Q: The target is phasin from Rhodospirillales: MTYTNPFFDFDAQKLMADFKLPNVDSGAVIDLFQRNVEAVVNANQTAFAGFQAISQRQGELVSKTVETSSKSIQDVMATEALEERLAKQTAFIKDSYAEAVSNAKELSDMMATASGDALDIISKRATATLDEVTTIITKK

The starting nanobody, numbered sequentially along its chain, is: QVQLQESGGGLVQAGGSLRLSCAASGSISRLYAMTWYRQAPGKQREWVATMYYSGAAEYASSVEGRFTLSRDNAKNTVYLQMNSLKPEDTAVYYCNLRTGRVHYWGQGTQVTVSS

A: All structures and binding outcomes here are computed, not measured.

Q: Binder A33 grazes target D117, and binder A56 rests on target N42. Is it true that A33S+A56V would leave binding unaffected?

A: No, predicted binding rises, and this becomes the template. S33 hydrogen-bonds to D117, while V56 stays against N42. Binder R30 also gains a salt bridge to target E106. A small hydroxyl plausibly suits the acidic D117, though neither swap is isolated.

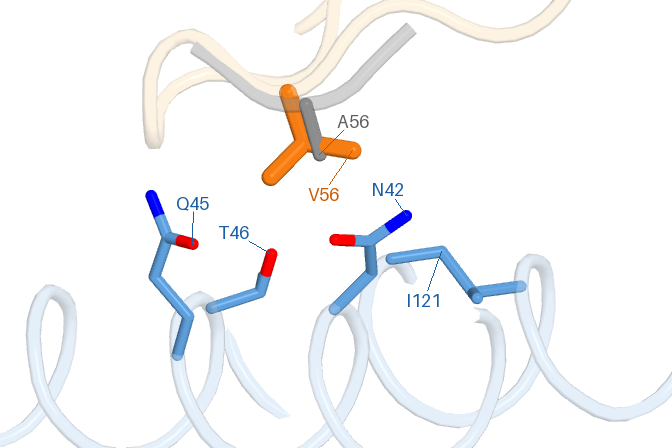
A56V, with the old side chain gray, the new one orange, and target N42, Q45, T46 and I121 blue. Only one of the repeated predictions is pictured each time, with dashes for its possible hydrogen bonds; the text counts only contacts that most of the models share.

Q: Binder T50 skims target K124, while binder R98 contacts target T113 and G116 and salt-bridges D117. True or false: with T50I+R98A, the candidate no longer binds as well as the template.

A: False; it is predicted to bind about as well, and the template stays. I50 settles against K124, while A98 only brushes T113. Added packing may offset the lost bridge.

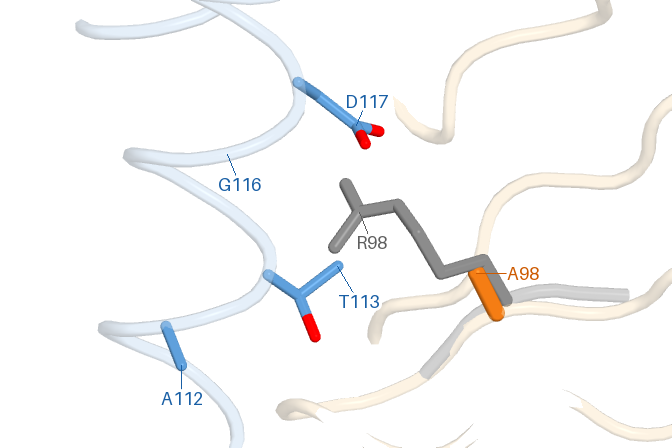
R98A beside target T113, G116 and D117.

Q: Binder Y53 lies against target T46, A49, G50, T113, A114 and D117, hydrogen-bonding to the T46 and G50 backbones. Is the interaction likely to be reinforced by T50S+Y53F, which also trims the residue near target K124?

A: Yes, likely reinforced in the model, making this the template. S50 has no steady contact. F53 loses those two hydrogen bonds but keeps most of the packing, and binder R98 gains a bridge to target D120. This alanine- and glycine-rich patch may prefer a nonpolar ring, though either swap could be responsible.

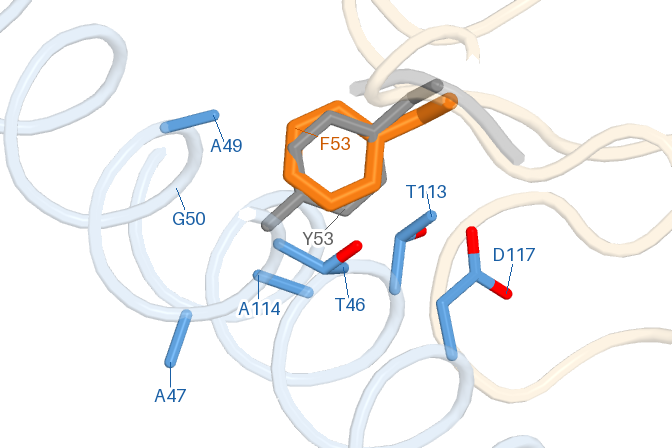
Y53F among target T46, A49, G50 and A114.

Q: Binder S33 bonds to target D117, and binder R98 bridges target D117 and D120. Does the S33H+R98Y candidate bind less well than the template?

A: Yes, far less well, by prediction. H33 still bonds to D117, but Y98 forms neither bridge, and the nanobody shifts. Two rings may crowd this spot.

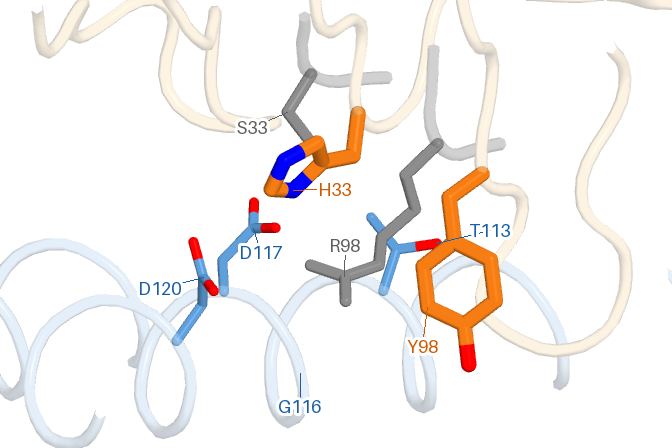
S33H+R98Y near target T113, D117 and D120.

Q: Binder G100 hydrogen-bonds through its backbone to target T113, and binder S33 through its side chain to target D117. After S33H+G100I, is binding more or less avid?

A: Far less avid, the prediction suggests. H33 keeps a bond to D117, while I100 trades the T113 bond for packing against target D109 and A112. One or both sites may need a small residue.

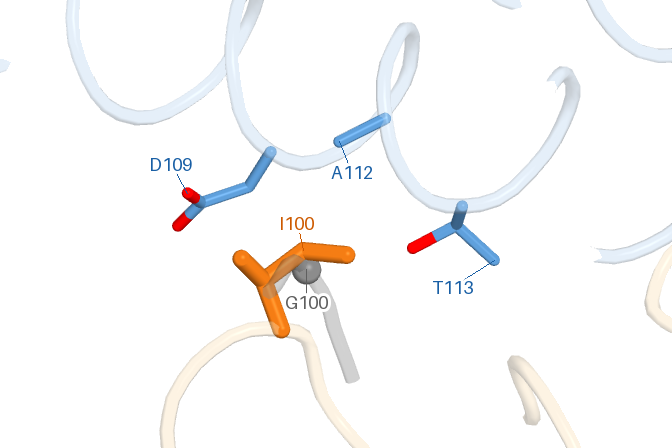
G100I beside target D109, A112 and T113.

Q: Binder R30 touches target R57 and M110 and bridges E106, while binder F53 covers the patch around target A49. Can R30Y+F53L be regarded as beneficial?

A: No, it is predicted to be highly detrimental. Y30 keeps only M110, and L53 packs against target G50, M110 and T113, leaving T46, A49 and A114. Leucine probably covers this surface less well than a flat ring, and the lost bridge may also matter.

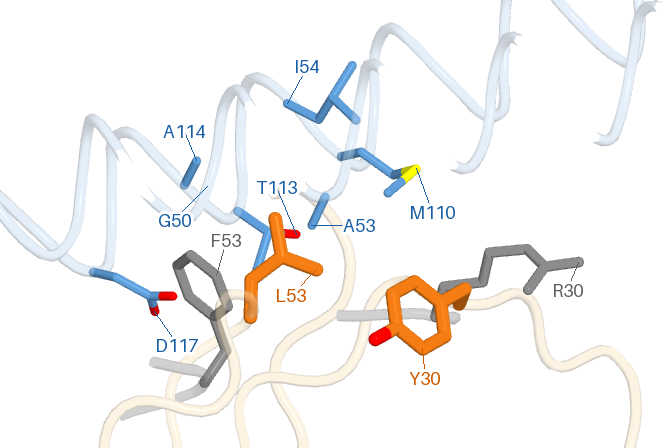
R30Y+F53L with target G50, M110 and T113.

Q: Binder S33 and G100 bond to target D117 and T113, respectively. Is it true that S33R+G100N would leave binding unaffected?

A: No, predicted binding drops. Yet R33 bridges target D117 and D120, and N100 adds a bond to target D109. Binder L31 loses its contact with target A53 and its bond to T113, so the larger residues may disturb the neighboring fit.

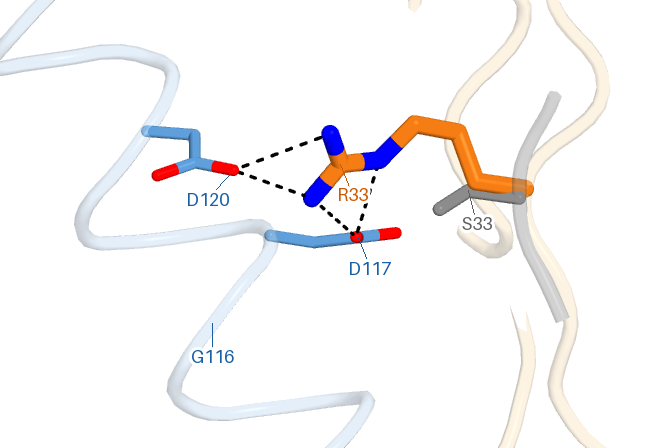
S33R beside target G116, D117 and D120.

Q: Binder F53 sits over target A49 and G50, and binder T99 hardly reaches target T113. True or false: with F53Y+T99R, binding falls short of the template's.

A: True, it is expected to bind less well. Y53 regains its bonds to the target T46 and G50 backbones, while R99 only grazes the target. Those bonds may not repay the cost of taking the hydroxyl out of water, though T99R could contribute.

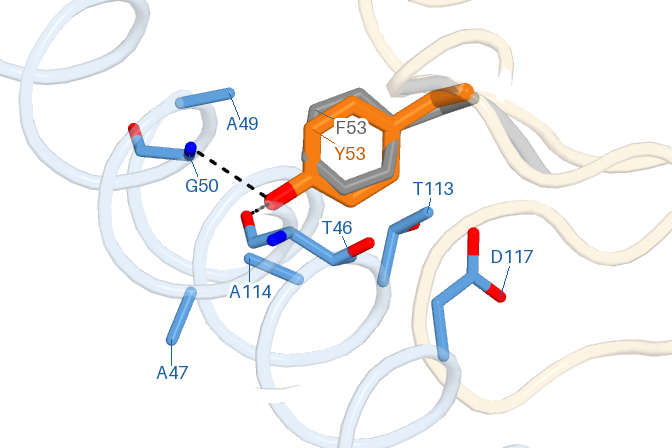
F53Y among target T46, A49, G50 and A114.

Q: Binder L31 nestles against target A53, M110 and T113, and binder F53 against the patch around target G50. Is the interaction likely to be reinforced by L31V+F53K?

A: No, it is predicted to be severely undermined. No reliable bound arrangement emerges, so the new contacts are unknown. Charge on a largely nonpolar patch is a plausible cause, as is valine's shorter reach.

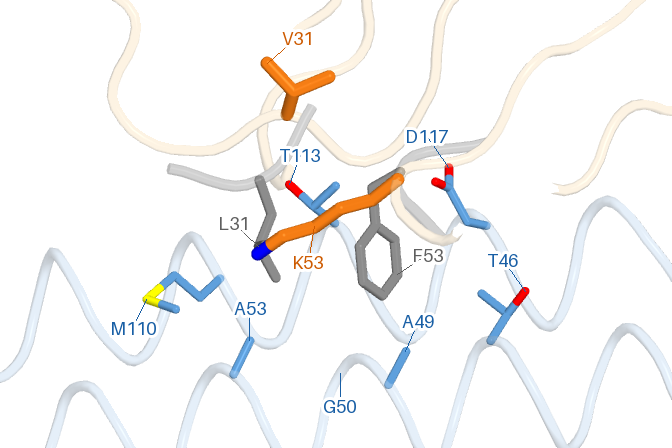
L31V+F53K laid onto the template's pose, with target A49, G50, A53 and M110.

Q: Binder S29 skims target D109 and M110, while binder L31 contacts target A53, M110 and T113. Does the S29N+L31N candidate bind less well than the template?

A: Yes, far less well in the model. N29 brushes target E106, N31 keeps only M110, and binder R30 loses its bridge to E106. A polar amide probably replaces leucine's hydrophobic packing poorly.

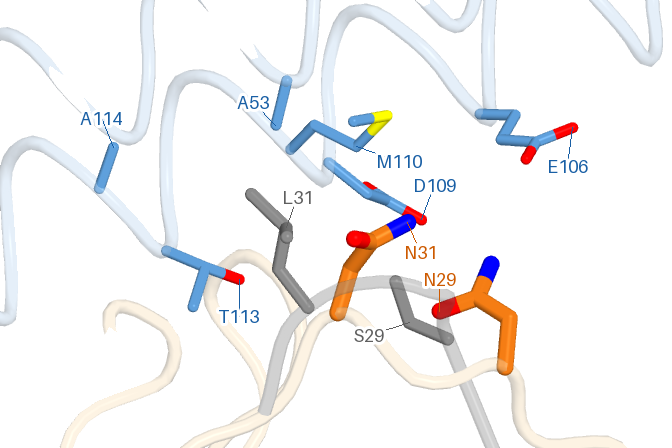
S29N+L31N near target A53, E106, M110 and T113.

Q: Binder V56 and R101 lean on target N42 and A112, respectively. After V56A+R101S, does the nanobody bind more or less avidly?

A: Apparently neither; computed binding looks about the same, and the template stays. A56 has no steady contact, and S101 scarcely reaches A112, suggesting that these contacts contribute little.

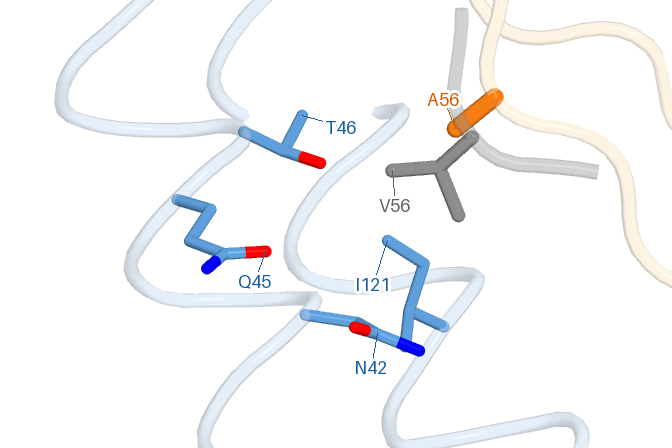
V56A near target N42, Q45 and T46.

Q: Binder Y52 lies along target D117, D120 and I121, and binder F53 covers target A49 and G50. Can Y52L+F53Y be regarded as beneficial?

A: No, it is modelled as detrimental. Y53 bonds to the target backbone again, but L52 misses D120, and binder S54 and V56 lose their hold on target T46 and N42. The ring at binder position 52 may help seat this loop, though the swaps are not separated.

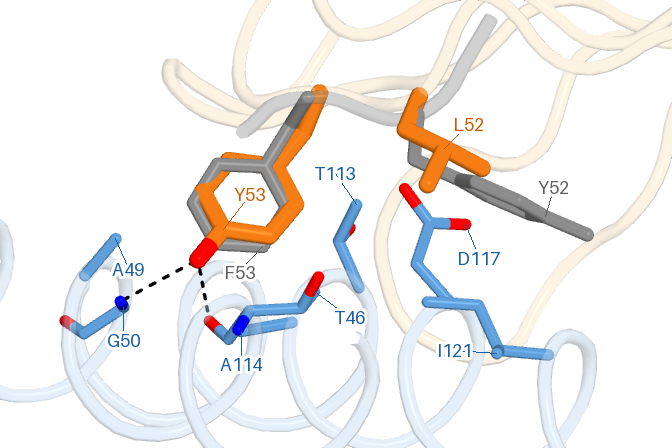
Y52L+F53Y with target T46, G50, D117 and I121.

Q: Binder S54 hydrogen-bonds to target T46, and binder R98 bridges target D117 and D120. Is it true that S54G+R98T would leave binding unaffected?

A: No, predicted binding drops sharply. Both new residues merely graze the target, and binder F53 loses target T46 and A114. Since losing R98 is tolerated in T50I+R98A on an earlier template, a loop loosened by glycine may share the blame.

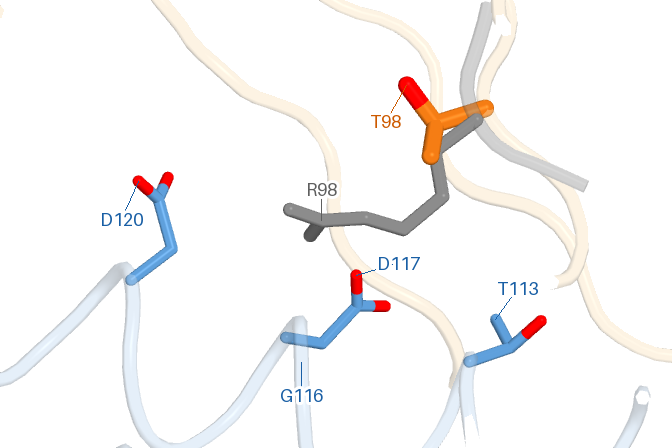
R98T beside target T113, D117 and D120.

Q: Binder R30 bridges target E106, and binder L31 touches target A53, M110 and T113. True or false: with R30K+L31F, the candidate no longer binds as well as the template.

A: True, it is predicted to bind less well. F31 keeps leucine's packing partners, but K30 finds no lasting contact. Positive charge alone may not replace arginine's reach and broad tip.

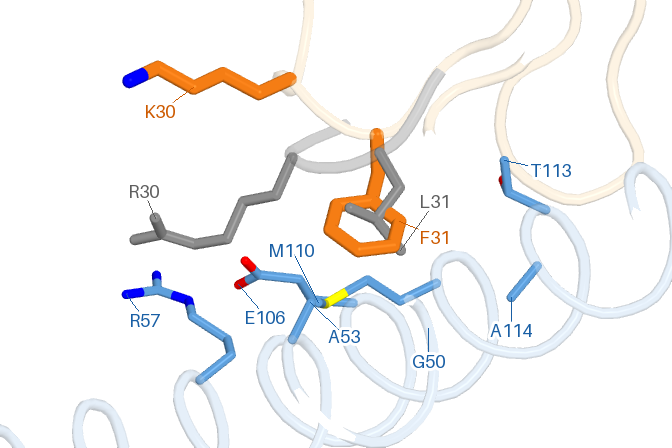
R30K+L31F near target A53, R57, E106 and M110.

Q: Binder F53 spans the patch around target G50, and binder G100 bonds to target T113. Is the interaction likely to be reinforced by F53M+G100F?

A: No, it is expected to be greatly undermined. The model gives no dependable placement from which to read contacts. Losing the flat ring, adding bulk in place of glycine, or both may spoil the fit.

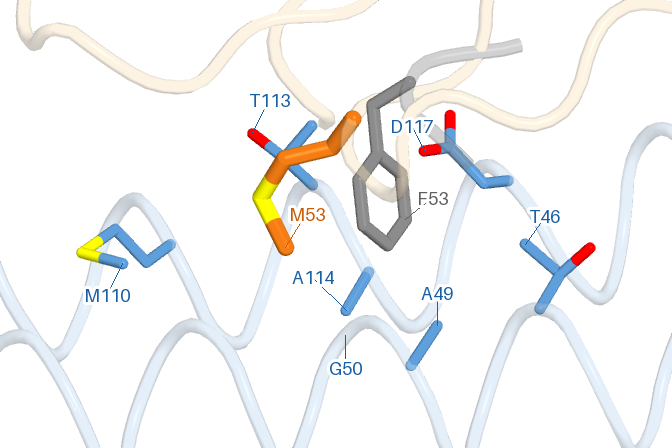
F53M with target T46, A49, G50 and A114.

Q: Binder Y32 just reaches target T113, while binder F53 rests on target T46, A49, G50, A114 and D117. Does the Y32K+F53I candidate bind less well than the template?

A: Yes, less well, by prediction. K32 still only grazes T113, and I53 packs against just T46 and A114. A branched side chain seems to cover less of the patch than the ring.

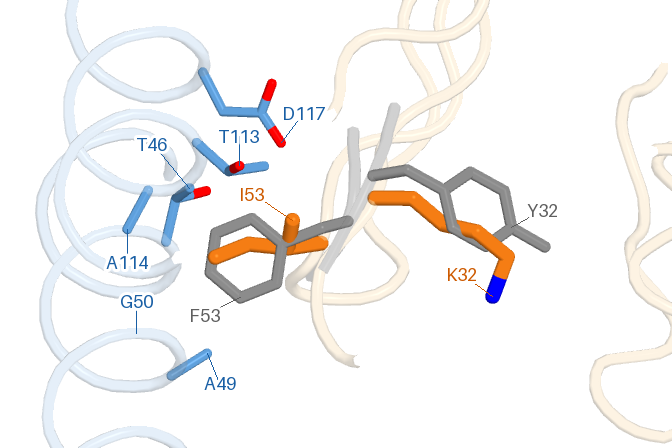
Y32K+F53I with target T46, G50, T113 and A114.

Q: Which design comes out best overall?

A: The one carrying A33S+T50S+Y53F+A56V, with a confidently modelled interface and far better predicted binding than the start: QVQLQESGGGLVQAGGSLRLSCAASGSISRLYSMTWYRQAPGKQREWVASMYFSGVAEYASSVEGRFTLSRDNAKNTVYLQMNSLKPEDTAVYYCNLRTGRVHYWGQGTQVTVSS

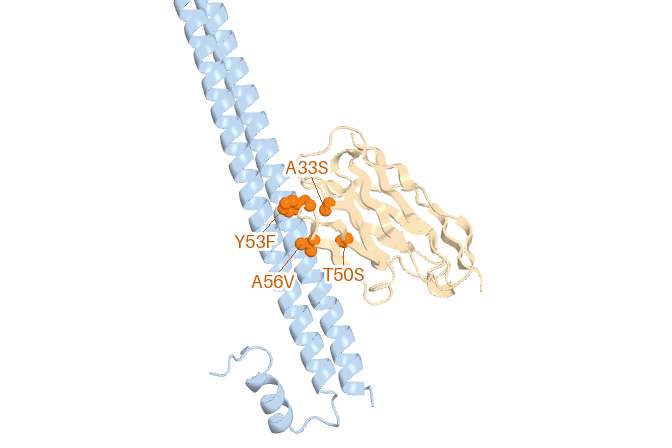
The whole final complex, with the target pale blue, the binder pale orange and side chains that differ from the start as orange spheres.

Q: What does this target want from a binder?

A: The predictions favor nonpolar packing on its helices: binder F53 on the patch around target A49, G50 and A114, and binder L31 against target A53 and M110. They also favor aromatic binder Y52 along target I121, small hydroxyls at binder S33 and S54 for target D117 and T46, binder R30 reaching target E106, and glycine at binder position 100. Binder R98 pairs with target D117 and D120 but may be replaceable, and binder positions 56 and 101 look tolerant.

Because the swaps come in pairs, these individual preferences are inferences. In the binder, the predictions disfavor bulk at 33 or 100, a polar residue at 31, and charged or nonaromatic side chains at 53. Extra hydrogen bonds and salt bridges do not seem worth a disturbed fit.